Designing a minibinder against holo-[acyl-carrier-protein] synthase

The target, holo-[acyl-carrier-protein] synthase from Chlamydiota: MSPILGLGIDIVEIDRIRKGIEEHGFRFTERLFTEEERAYCDAHVDPSPHYAGRFAAKEAIVKALGVGFGKEVSWQDIKILNDEKGKPHVYFSPAFLARLAAPSFLISISHEKNYVVATALWIDQEK

The starting binder: SSFEEKIEFVLYLIELFIEFFKKNSKNYDDDDDFLNAMKEFLKKIKEILKKKGIDIYFDVSFD

Folding the sequences together gives this model.
Amino acid sequence: MSPILGLGIDIVEIDRIRKGIEEHGFRFTERLFTEEERAYCDAHVDPSPHYAGRFAAKEAIVKALGVGFGKEVSWQDIKILNDEKGKPHVYFSPAFLARLAAPSFLISISHEKNYVVATALWIDQEK
Amino acid sequence: SSFEEKIEFVLYLIELFIEFFKKNSKNYDDDDDFLNAMKEFLKKIKEILKKKGIDIYFDVSFD
């Protein structure tokens, strides 16, 4: 069983994300989300809660790692996609994996009317 | 093993927090009161982890 290396939690107001999309459009979503993530979110009647979930999950992941977005990790290095059962999974870019070999995360995303919470538990899979 | 027990305990605390979040997301008239309740719950989680000797890096943000 692998030890726990970090835990990150982020709570996001959905309307903050909605306003970012309204004010900046594709420029906002292109900076923060991959093409696959945008396709998933935009397929919904109201994309904003789904964008907020991905935003929160990415923030939770970098918090668990103990870093921020910048020279070590970019928003495009992390991709959050749901499987057929609706469970979110995290995928990392090849550049990120080259730097931090095969990190293992357990993530969750929970939506409510005005807020979303995401959790990221970083587990050492080498043990 | 103790590692499996630690992971299960942390996942249990996360589940309690998410249940608290879901239950309380619509029970507060003021967003500041809701966010403060979330902060206080997370403080308790940090204290519980310390007391159980689960020494992990734990960081939280509100956006």

All structures and binding changes described here were predicted by a model, not measured.

1. With arginine in place of the binder's Phe34 and glutamate in place of its Asp59, predicted binding was worse. Position 34, on the second helix, traded packing against target Tyr115 for a salt bridge to Glu112, while Glu59 kept the strand's backbone hydrogen bonds to target Leu7 and Ile9. The first helix also lost contacts, so the new charge pair may not have repaid the lost packing.

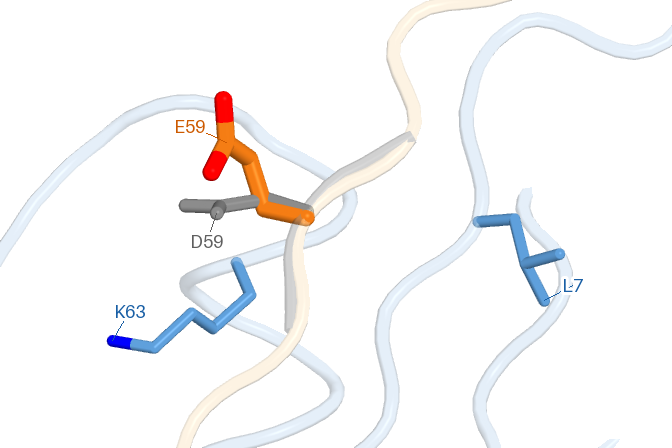
Glutamate in place of Asp59 near target Leu7 and Lys63, with the old side chain gray, the new one orange and target residues blue. Dashes in these pictures mark polar contacts in a single prediction; only those that persist from model to model count as bonds in the text.

2. The predicted affinity of a variant with tyrosine in place of Ile18 and valine in place of Ser61 came out behind. Ile18 had only grazed the target, whereas tyrosine hydrogen-bonded to its Ser108 and Thr119. Binder Leu11 and Ile14 each lost a hydrophobic contact, perhaps because the ring crowded the first helix. Val61 gave up serine's hydrogen bonds to target Asp10 and Lys63.

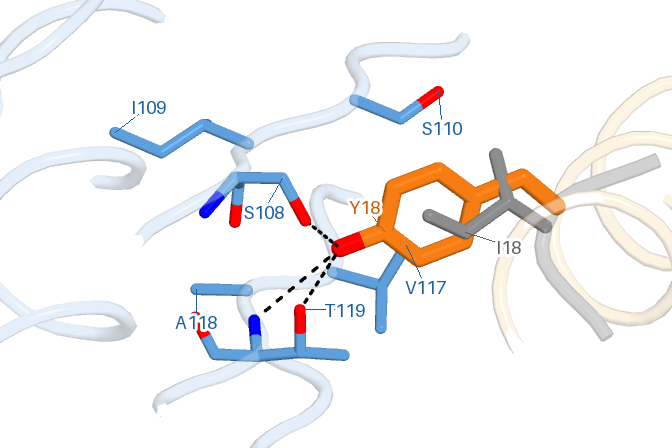
Tyrosine in place of Ile18, near target Ser108, Ser110, Val117 and Thr119.

3. With glutamine in place of both Lys6 and Asp63, binding was likely better than before. Asp63, ending the binder's strand, had formed a salt bridge with target Arg16 but sat near the acidic Asp10 and Glu59. Neutral glutamine plausibly relieved that repulsion, and it hydrogen-bonded to target Asp10 and the Glu13 backbone. Gln6 gained a hydrogen bond to target Ser2. Both changes were kept.

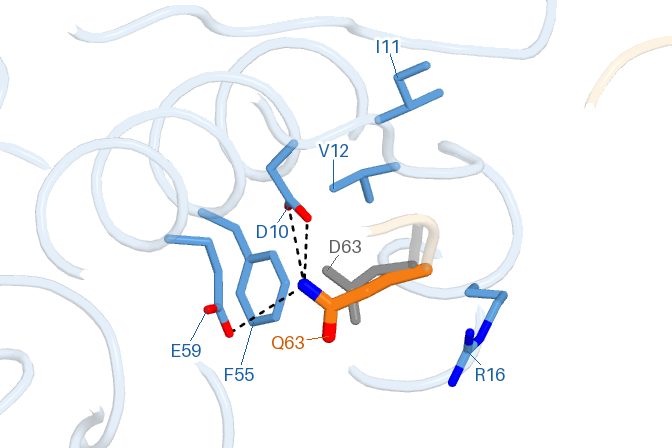
Glutamine in place of Asp63, near target Asp10, Arg16 and Glu59.

4. With valine in place of Ile56 and tyrosine in place of Phe62, modelled engagement of the target was essentially unchanged. Val56, in the loop before the strand, still touched target Ile4 and exchanged Leu7 for Gly6. Tyr62 rested on target Ile11 as phenylalanine had. Neither change was kept.

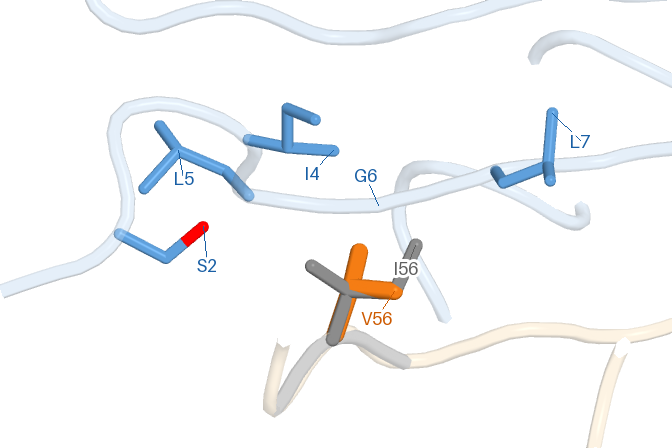
Valine in place of Ile56, near target Ile4, Gly6 and Leu7.

5. Given histidine in place of Phe3 and leucine in place of Phe21, predicted affinity fell sharply. His3 still lay against target Pro3. Phe21, on the first helix, had spanned target Glu112, Tyr115, Val116 and Val117, but leucine reached only Val117, and nearby binder residues lost contacts too. This broad patch appeared to need a large ring.

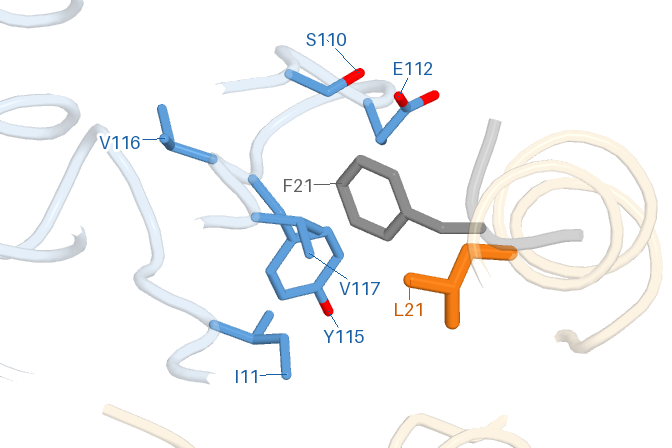
Leucine in place of Phe21, near target Glu112, Tyr115, Val116 and Val117.

6. Per the model, histidine in place of Phe3 with glutamine in place of Asp59 probably boosted affinity. His3 added a hydrogen bond to the backbone of target Met1, while Gln59 kept aspartate's contacts without its charge. Both were carried forward. Histidine's presence here pointed to Leu21 as the likelier cause of the previous loss.

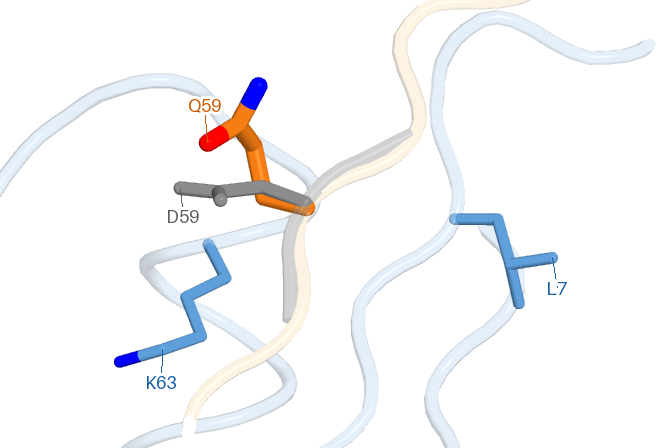
Glutamine in place of Asp59, near target Leu7 and Lys63.

7. With asparagine in place of Ile14 and threonine in place of Gln59, predicted binding was far worse. The binder shifted on the target. Ile14 had packed against target Leu7 and Thr119; asparagine instead hydrogen-bonded around Ser108, Ser110 and Thr119. Thr59 lost the backbone bonds to target Leu7 and Ile9. New polar bonds seemed a poor exchange for hydrophobic packing and strand pairing.

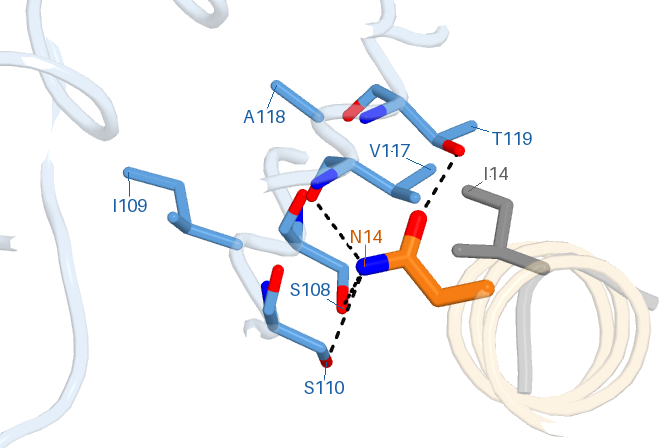
Asparagine in place of Ile14, near target Ser108, Ser110 and Thr119, with the old binder overlaid on the new pose.

8. A variant with serine in place of Val10 and alanine in place of Val60 came out far behind in predicted affinity. Val10 had bridged target Ile4 and Leu121, whereas serine touched only Leu121. Ala60 still met target Ile9. Shrinking both side chains probably left this greasy surface poorly filled, though their separate costs were unknown.

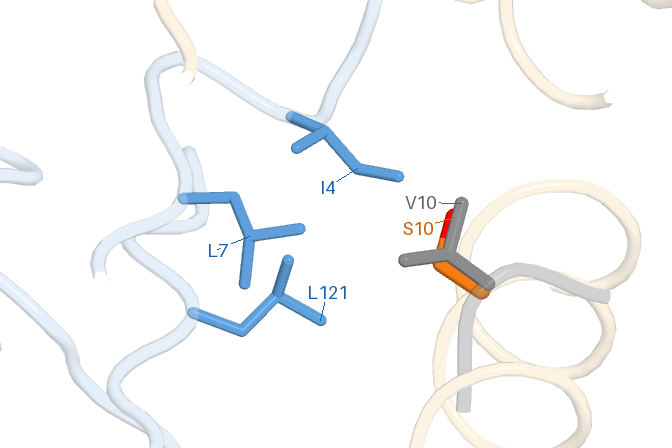
Serine in place of Val10, near target Ile4, Leu7 and Leu121.

9. With asparagine in place of Tyr57 and glycine in place of Ser61, binding likely surpassed the best design so far. Tyr57 had leaned on target Ala64 and Gly66; asparagine hydrogen-bonded to the backbone of target Lys63 and Ala64, a chemistry suited to the end of a helix. Gly61 kept the strand pairing without serine's side-chain bonds, suggesting that these were dispensable. Both changes were kept.

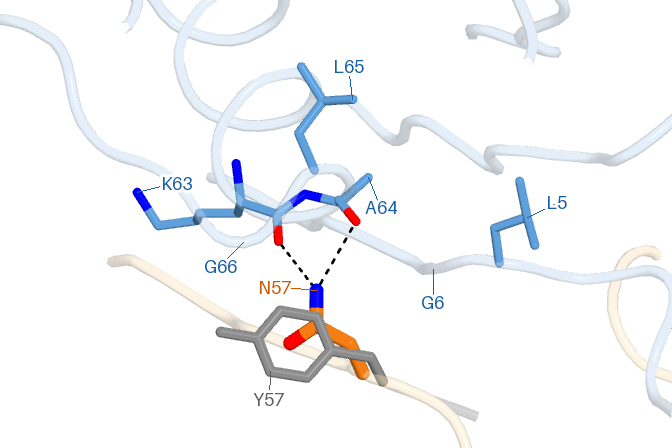
Asparagine in place of Tyr57, near target Lys63, Ala64 and Gly66.

10. With lysine in place of Asp31 and glutamate in place of Lys43, modelled engagement stayed about level. Lys31, on the second helix, turned a like-charge encounter with target Glu13 into a salt bridge, but it and binder Leu35 lost contact with target Tyr115, possibly cancelling the benefit. Position 43 made no lasting contact. Neither change was kept.

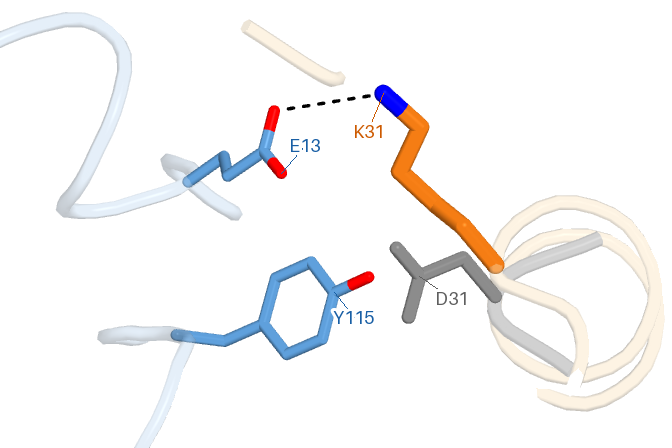
Lysine in place of Asp31, near target Glu13 and Tyr115.

11. Given proline in place of His3, lysine in place of Asp31, phenylalanine in place of Leu35 and asparagine in place of Met38, predicted affinity rose. This time Lys31 paired with target Glu13 while retaining Tyr115. Phe35 covered both Tyr115 and target Ile11, and Asn38 still touched Ile11. The proline lost histidine's hydrogen bonds but stayed against target Pro3. Fuller packing by the second helix may have helped, though no single change could be credited. All four were kept.

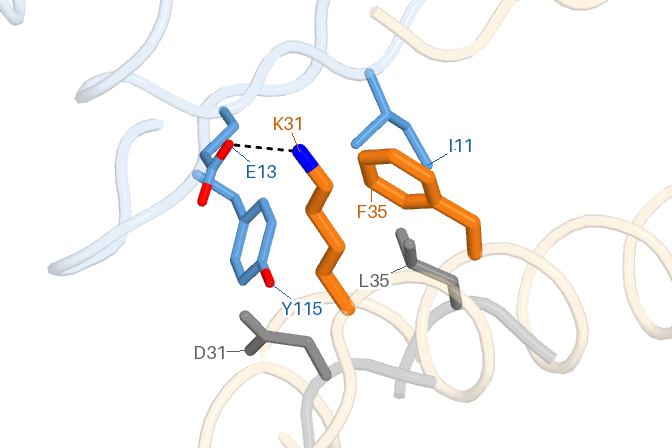
Lysine in place of Asp31 and phenylalanine in place of Leu35, near target Ile11, Glu13 and Tyr115.

12. Per the model, glutamate in place of Asn36 with leucine in place of Ile56 made little difference to affinity. Position 36 had no steady contact either way. Leu56 added target Leu7 to its contacts with Ile4 and Gly6, while binder Gln63 lost its hold on target Arg16. The variant was set aside.

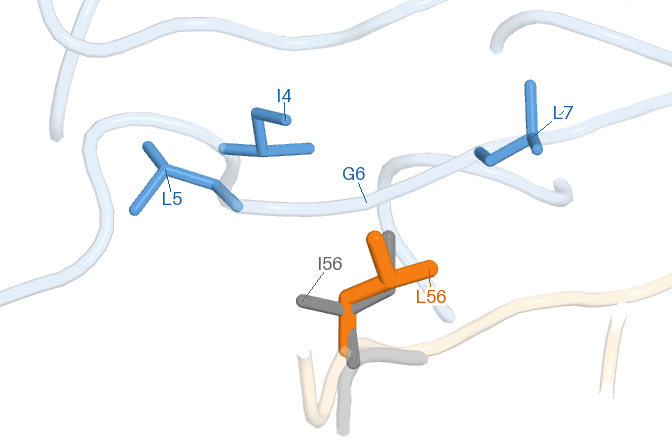
Leucine in place of Ile56, near target Ile4, Gly6 and Leu7.

13. With glutamate in place of Asn27 and leucine in place of Ile56, predicted binding was unaffected. Loop position 27 stayed clear of the target. Leu56 again reached target Leu7, now with no loss elsewhere, so that extra contact seemed worth little. Neither change was kept.

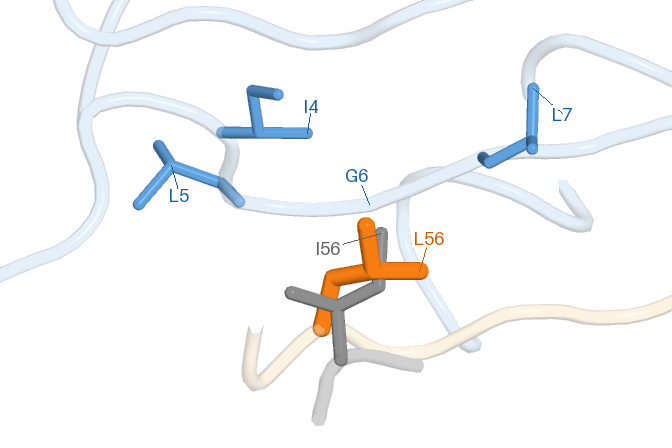
Leucine in place of Ile56, beside target residues Ile4 through Leu7.

14. A variant with arginine in place of Pro3, valine in place of Ile45, glutamate in place of Asp55 and histidine in place of Gln63 came out even in predicted affinity. Arg3 gained a salt bridge to target Glu126. His63 kept the hydrogen bond to target Asp10 but lost the one to Arg16. Positions 45 and 55 made no regular contact. Gains and losses may have balanced, and none of the four was kept.

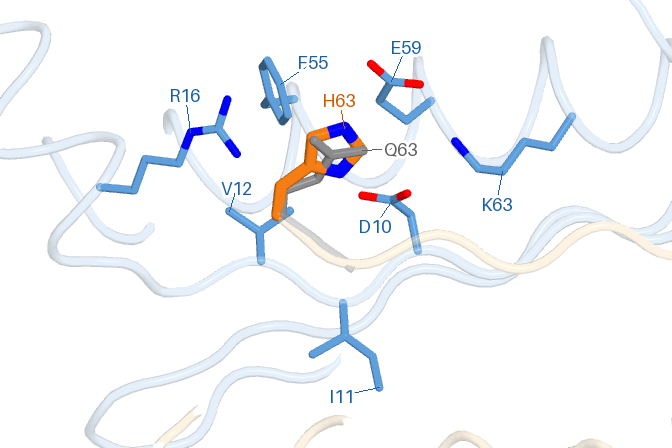
Histidine in place of Gln63, near target Asp10, Val12, Arg16 and Phe55.

15. With lysine in place of Asn24 and glutamate in place of Asp55, binding likely equalled that of the best design so far. Neither position held a steady contact with the target before or after, which probably explained the indifference. The variant was set aside.

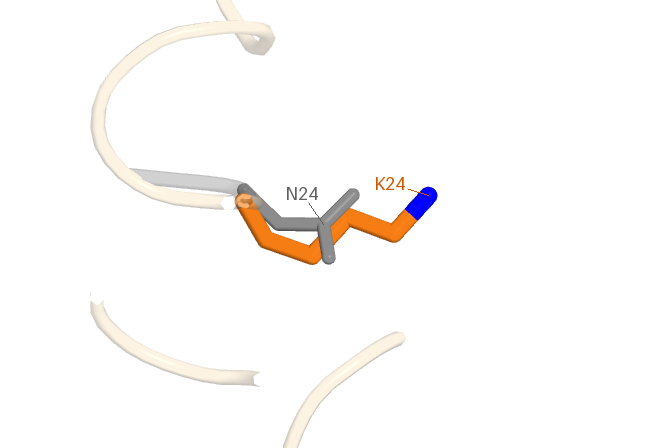
Lysine in place of Asn24, with no target residue near enough to draw.

16. With glutamate in place of Asp55 and leucine in place of Ile56, modelled engagement held steady. Glu55 stayed off the target and Leu56 once more added target Leu7. Valine, isoleucine and leucine thus seemed interchangeable at position 56, and the design stayed as it was.

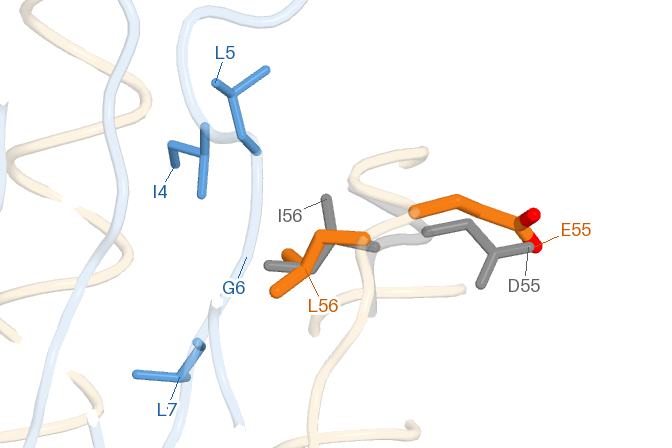
Glutamate in place of Asp55 and leucine in place of Ile56, near target Ile4, Gly6 and Leu7.

17. Given threonine in place of Ile7, tyrosine in place of both Lys22 and Phe35, and serine in place of Val60, predicted affinity dropped. Ile7 had packed against target Pro3 and Ile123, whereas threonine hardly reached the surface. Tyr22 added contact with target Ser110, Tyr35 a hydrogen bond to the target's Glu13 backbone, and Ser60 touched target Ile9. Binder Gln63 lost its own backbone bond to Glu13. Thinner hydrophobic packing was one plausible cause.

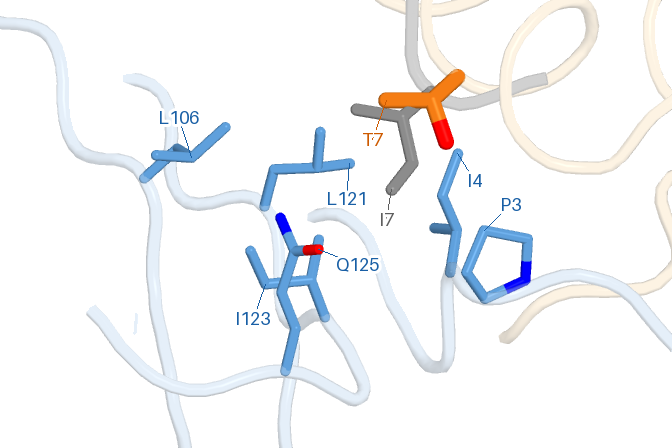
Threonine in place of Ile7, near target Pro3, Ile4 and Ile123.

The best design overall was variant 11, whose confidently modelled interface was predicted to bind far better than the start: SSPEEQIEFVLYLIELFIEFFKKNSKNYDDKDDFFNANKEFLKKIKEILKKKGIDINFQVGFQ

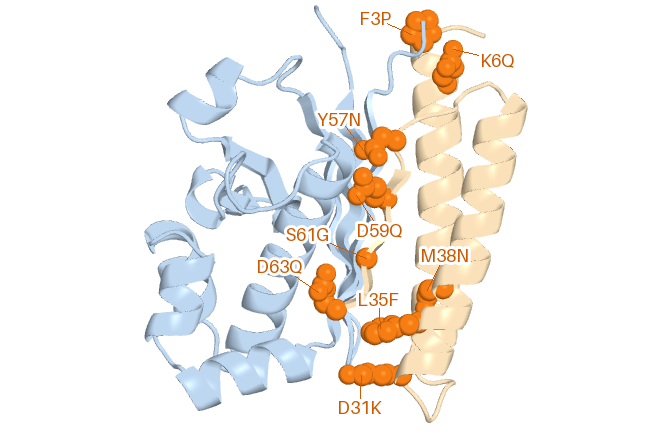
The final complex, with the target pale blue, the binder pale orange and side chains that differ from the start as orange spheres.

The predictions favored a hydrophobic first helix, with binder Ile7, Val10, Leu11 and Ile14 covering the target's sheet around Ile4, Leu7, Leu121 and Ile123, Phe17 against Ile9, and a large aromatic at position 21 against Tyr115 and Val117. On the second helix, they favored phenylalanines at 34 and 35 around target Tyr115, with Lys31 facing Glu13.

They also favored backbone pairing of binder residues 57 to 63 with the target's strand from Leu7 to Glu13, with Phe58 and Phe62 supplying packing and neutral polar side chains at 57, 59 and 63. Binder position 3 appeared tolerant, and any of three aliphatic residues served at 56. The changes to avoid, judging from variants that always combined several, were smaller or polar residues at 7, 10, 14 and 21, and extra hydrogen bonds or salt bridges bought at the cost of packing or strand pairing.